Q: The target is a vancomycin resistance protein from Brevibacillus: MSFAHAQTQPISEPFFFDKPAVTQHQFDLFQNFLKPKKGQLGSYYTEMDPTNVNRVANIKRAVDKIDNVVIQPGGKFSYNETVGNANLPEDGWLTAGVIMNGALTEGYGGGICQVSSTLFNAVDQAGLTVIERHSHSLPTKYVPAGRDATVAYGTLDFVFSNAFDYPVKIKAKLYDDSYVLVRILKA

The starting design is a 63-residue minibinder: MKKKPGQVLITFKNEEERQQAEEIIRQILEEAKRSGKSEEIVRTLEEVLEQVKNPEEFFLEQI

Backbone model:
Amino acid sequence: MSFAHAQTQPISEPFFFDKPAVTQHQFDLFQNFLKPKKGQLGSYYTEMDPTNVNRVANIKRAVDKIDNVVIQPGGKFSYNETVGNANLPEDGWLTAGVIMNGALTEGYGGGICQVSSTLFNAVDQAGLTVIERHSHSLPTKYVPAGRDATVAYGTLDFVFSNAFDYPVKIKAKLYDDSYVLVRILKA
Amino acid sequence: MKKKPGQVLITFKNEEERQQAEEIIRQILEEAKRSGKSEEIVRTLEEVLEQVKNPEEFFLEQI
Repeated sequence: MSFAHAQTQPISEPFFFDKPAVTQHQFDLFQNFLKPKKGQLGSYYTEMDPTNVNRVANIKRAVDKIDNVVIQPGGKFSYNETVGNANLPEDGWLTAGVIMNGALTEGYGGGICQVSSTLFNAVDQAGLTVIERHSHSLPTKYVPAGRDATVAYGTLDFVFSNAFDYPVKIKAKLYDDSYVLVRILKA
Repeated sequence: MKKKPGQVLITFKNEEERQQAEEIIRQILEEAKRSGKSEEIVRTLEEVLEQVKNPEEFFLEQI
């Protein structure tokens, strides 16, 4: 929504409902959630449907795994090594929307590519070096065309390196089961 | 079947891997039916299950 001009309201544009007291409070809380942190090199957020509870759970699991990861100077980050194999129900992944043979269906780990795509945009904004990135076969709803980073355990990864002479840290969190925010901080 | 960017071709090295994949697809299919997912979702899973049983390749993206 926030990045799709043809389908939604303008990106990051504030607005007020005709019931402003509740709406203004929620707007203020969201703006506070978005405030840049000390040492922030980049950030990006994407929107998700909070009623898609399994997808939200998968996203939260992936977010928890990348949150607080520190990448030392010269170090690399691999999304698949960090998040693991999302096809495994025994590891706590739930069924949610995936594409099989070009058709939208259900499968374990649906949603993890929204997290890798959010991370890619934060990493790119921060000026870190992208080493491996892959596009989805179809446009996604959560990032503009060309701004996605699809992953598949064992095959397609999102990899970046820290070419700065200081460590960086990933901070990732959800807001109201509706937004994924990733920040890159100087650590 | 031609691979498109972002698609991952799922293949099996041996019968054990094929049986594990079959079990996972059956679990997904059962969950989809129990949850009342659309006929299109269920039909796609049934087609993939048949492909796994006759060790045919299929494509996956975890969007």

What is the site like?

A: It covers the target's strands from Thr95 to Tyr108 and nearby loops, including Ser135 to Ser137. Every structure and effect here is computed from a predicted interface, not measured. The starting design, our first template, has no reliable placement on the target.

Q: What does L60A do in the binder's second strand?

A: Leu60 has no dependable contacts to go by. The mutant gives a predicted loss and is also unplaced, so contacts cannot say why.

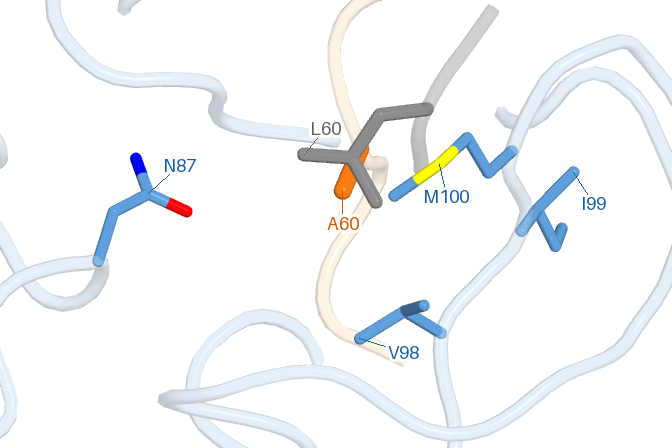
L60A, with the old side chain gray, the new one orange, and target Asn87, Val98, Ile99 and Met100 blue. Throughout, dashed lines are the polar contacts of just the one model drawn; the text follows the consensus of the predictions, so the two can differ.

Q: And I28T, in the first helix?

A: Ile28 has no assignable partner either. A loss is predicted. Threonine is smaller and more polar, but the pose remains too uncertain to suggest a cause.

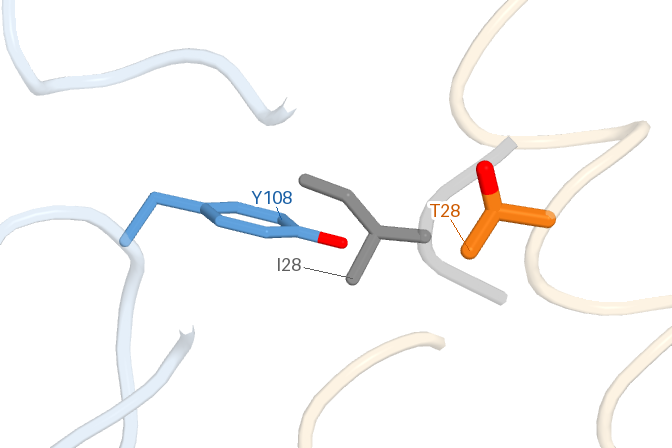
I28T near target Tyr108, with the old binder laid onto the new pose.

Q: What about V8L, in the first strand?

A: What Val8 touches is unclear. The longer side chain brings a predicted loss, with no settled interface to explain it.

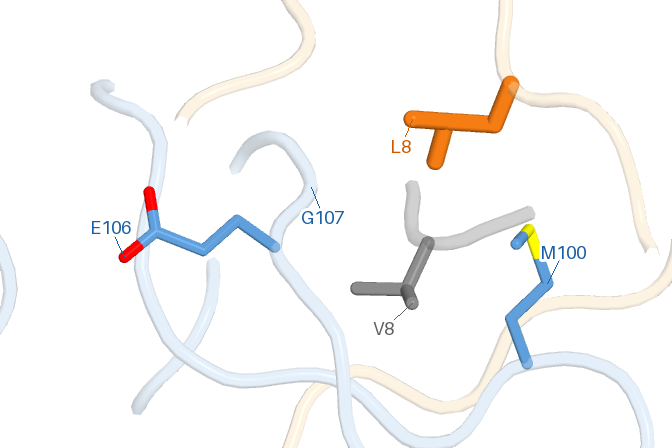
V8L near target Met100, Glu106 and Gly107, with the old binder laid onto the new pose.

Q: How does F12Y+T44V+F59L fare?

A: These residues lie in a loop, the second helix and the second strand, all without known partners. Together the substitutions yield a predicted loss. The binder stays unplaced, and none can be blamed individually.

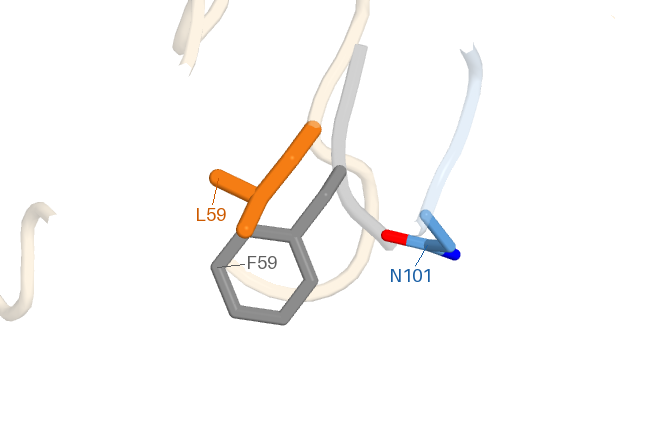
F59L near target Asn101.

Q: And Q51Y, in the second helix?

A: Gln51's contacts are likewise uncertain. This is another predicted loss with no trustworthy pose, so the starting design remains the template.

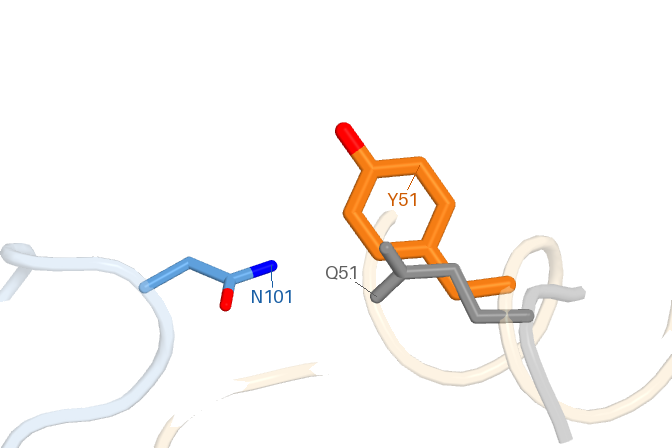
Q51Y near target Asn101.

Q: What happens with Q20L+T44V+P55G?

A: Gln20 is in the first helix, Thr44 in the second and Pro55 in a loop, none with defined contacts. The predicted gain is large, and this mutant becomes the template. The binder now settles with Val44 against target Thr105, while Leu20 and Gly55 make no consistent target contact. Valine replaces a hydroxyl with a methyl, which may improve packing; leucine may steady the helix, and glycine may relax the loop. T44V also appears in a losing combination, so the credit belongs to the set.

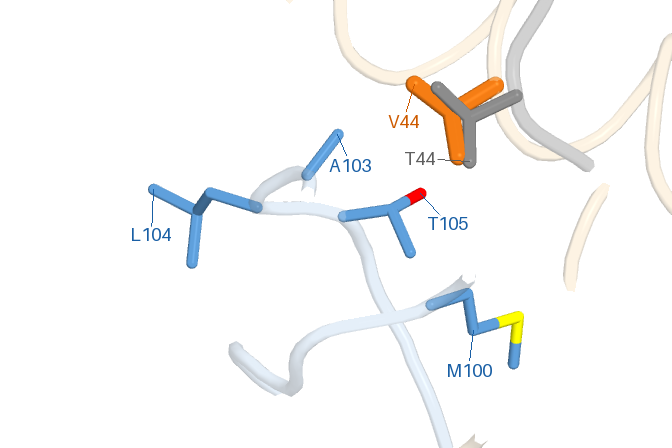
T44V near target Met100, Ala103, Leu104 and Thr105.

Q: What does V48F do to that template?

A: Val48, in the second helix, rests on target Met100. The result is a large predicted loss. Phe48 reaches target Met100 and Asn101, but binder Leu45 and Phe58 come off Met100, and Leu45 also leaves target Thr105. The ring probably crowds a shared hydrophobic patch, and new contacts at the binder's tail do not compensate.

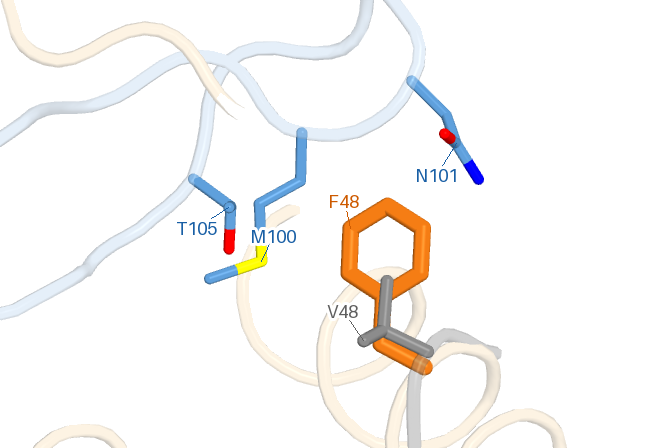
V48F near target Met100, Asn101 and Thr105.

Q: And Q7V?

A: Gln7, in a binder loop, grazes target Gly102 and Ser137. Valine produces a predicted loss. It only brushes target Ser135, Ser137 and Leu156, while binder Pro5 loses its backbone hydrogen bond with Ser137, Leu45 leaves target Thr105, and binder Gln62 shifts its contacts. The cost may come from disturbing these other residues.

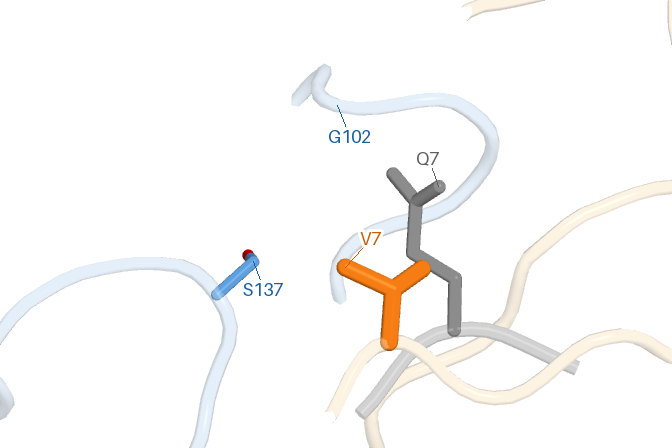
Q7V near target Gly102 and Ser137.

Q: What about I25F+V44I+V48R, across both helices?

A: Binder Ile25 and Val48 lie against target Met100, and Val44 against Thr105. The prediction is a loss. The larger residues keep those partners, and Ile44 adds target Ala103. However, binder Phe58 leaves Met100, Leu45 slides from target Thr105 to Glu106, and binder Gln51 loses its hydrogen bond to target Asn101. Crowding is again plausible, though no substitution is isolated.

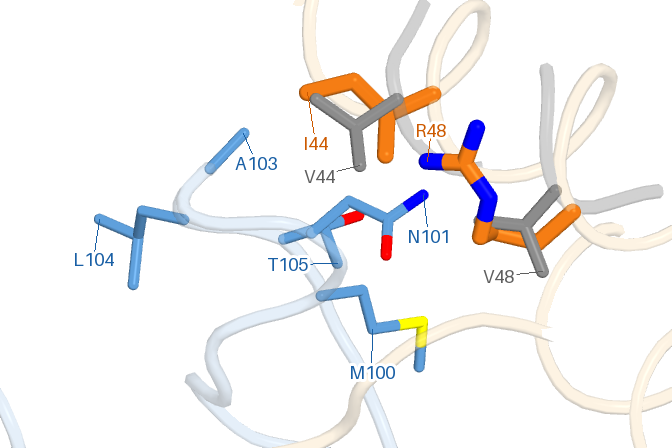
V44I+V48R near target Met100, Asn101, Ala103, Leu104 and Thr105.

Q: How does E31F+K37D+Q51E come out?

A: Glu31, in the first helix, skims target Thr95; loop residue Lys37 leans on target Glu106; and Gln51 hydrogen-bonds to target Asn101. A large predicted loss follows, and the binder no longer has a reliable placement. Asp37 might repel Glu106, but either other substitution could contribute.

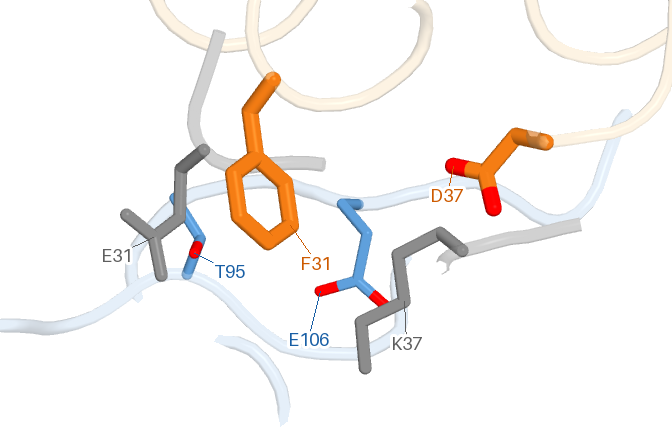
E31F+K37D near target Thr95 and Glu106.

Q: What about F59L alone?

A: Phe59 hydrogen-bonds to target Asn101 through its backbone. Here leucine brings a predicted gain and joins the template. Leu59 keeps the same bonds, so the contacts do not explain the improvement. Its earlier appearance in a losing mutant shows that a combination on another template can be a poor guide to a single substitution.

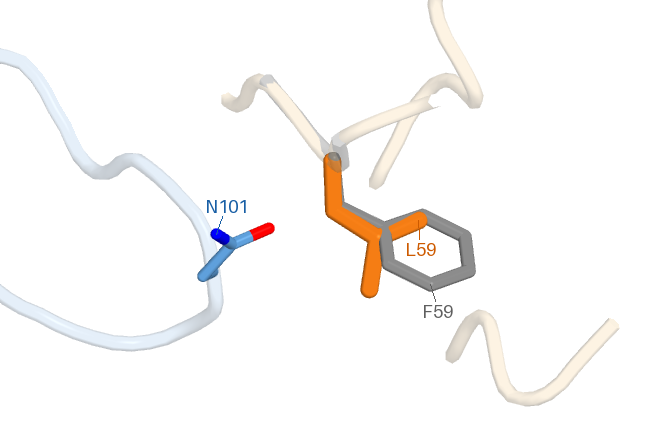
F59L near target Asn101.

Q: And E31Q+E61D+I63Y?

A: Glu31 still skims target Thr95. Glu61, in the second strand, pairs its backbone with target Ile99, lies against His136 and Ser137, and hydrogen-bonds to Ser137. The binder's terminal Ile63 covers target Gly97, Val98 and Ile99 and makes a backbone bond with Gly111.

The mutant shows a predicted loss. Gln31 gains hydrogen bonds to target Thr95 and Tyr108, and Tyr63 reaches target Arg55, Leu104 and Tyr142, but the Gly111 bond goes. The shorter Asp61 bonds to His136 and gives up Ser137. The lost contacts may matter more than the added ones, though their effects cannot be separated.

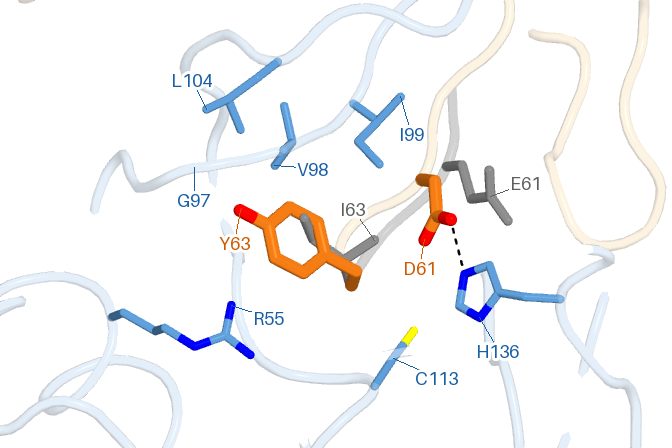
E61D+I63Y near target Arg55, Gly97, Val98, Ile99, Leu104 and His136.

Q: What does Q27R do?

A: Gln27, in the first helix, hydrogen-bonds to target Tyr108. The prediction is essentially unchanged, and the template stays. Arg27 rests on target Pro89 instead, perhaps an even trade.

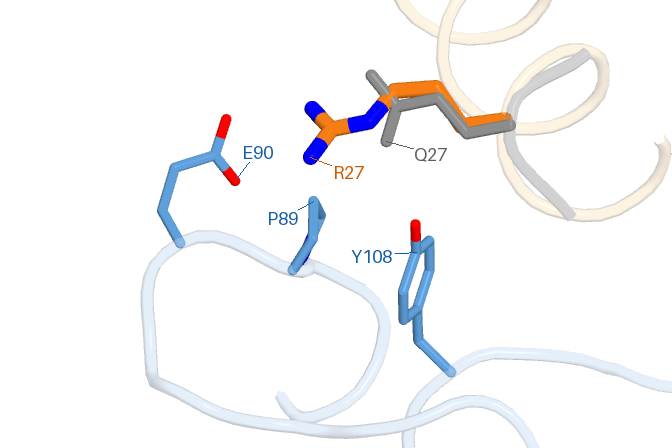
Q27R near target Pro89, Glu90 and Tyr108.

Q: And K37R?

A: Lys37 sits against target Glu106. The substitution is predicted to be about neutral and is not kept. Arg37 adds a salt bridge with Glu106, but binder Ile41 loses contact with that residue, which may cancel the benefit.

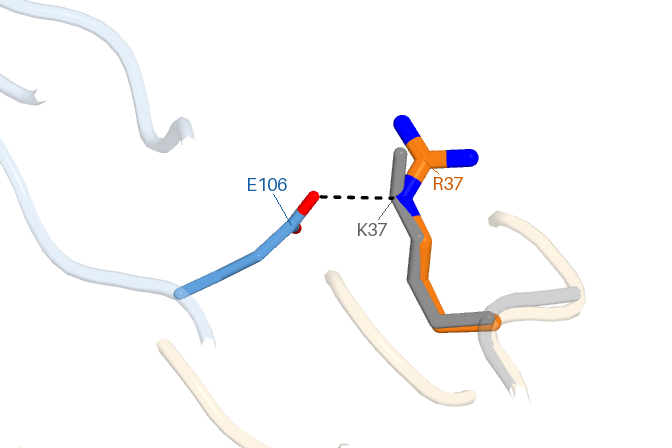
K37R near target Glu106.

Q: What about Q62K, in the binder's tail?

A: Gln62 touches target Ile112 and hydrogen-bonds to Asn87, the backbone of Tyr108 and, through its own backbone, His136. Little predicted difference emerges, so the template stands. Lys62 keeps these contacts and adds target Ala86, suggesting that either long hydrogen-bond donor fits.

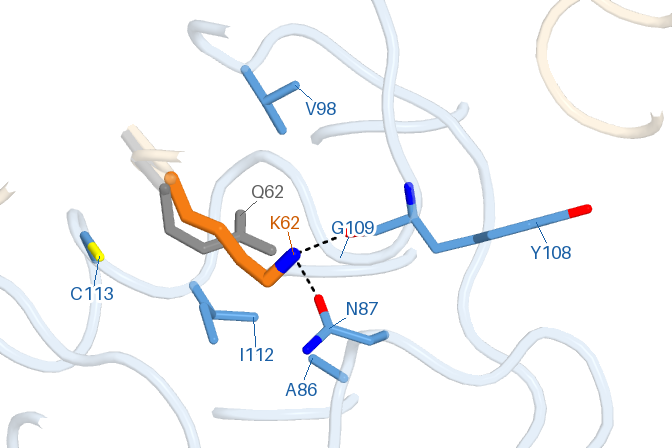
Q62K near target Ala86, Asn87, Tyr108 and Ile112.

Q: Where does that leave the design?

A: The best overall carries Q20L+T44V+P55G+F59L, a large predicted gain over the start, with a confidently modelled interface: MKKKPGQVLITFKNEEERQLAEEIIRQILEEAKRSGKSEEIVRVLEEVLEQVKNGEEFLLEQI

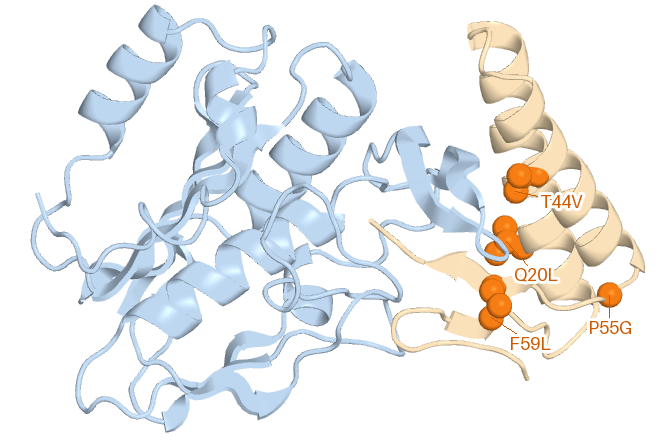
The final complex, with the target pale blue, the binder pale orange and the side chains that differ from the start as orange spheres.

Q: What does this target want from a binder?

A: The predictions favor backbone pairing alongside compact hydrophobic packing. Binder Leu59, Glu61 and Ile63 pair with target Asn101, Ile99 and Gly111, while binder Pro5 and Gly6 pair with target Ser137 and Ser135. Aliphatic side chains at binder positions 25, 45, 48 and 60 surround target Met100. Binder Ile41 and Val44 meet target Thr105, and binder Ile24 and Ile28 cover target Tyr108.

They also favor leucine over phenylalanine at binder position 59, and Leu20, Val44 and Gly55 as a set. Among the binder's polar residues, Gln51 and Glu61 seem worth keeping, although that evidence comes largely from combined substitutions. Position 27 accepts glutamine or arginine, 37 lysine or arginine, and 62 glutamine or lysine. The predictions argue against bulk at 48, valine at 7 and, more tentatively, an acidic residue facing target Glu106.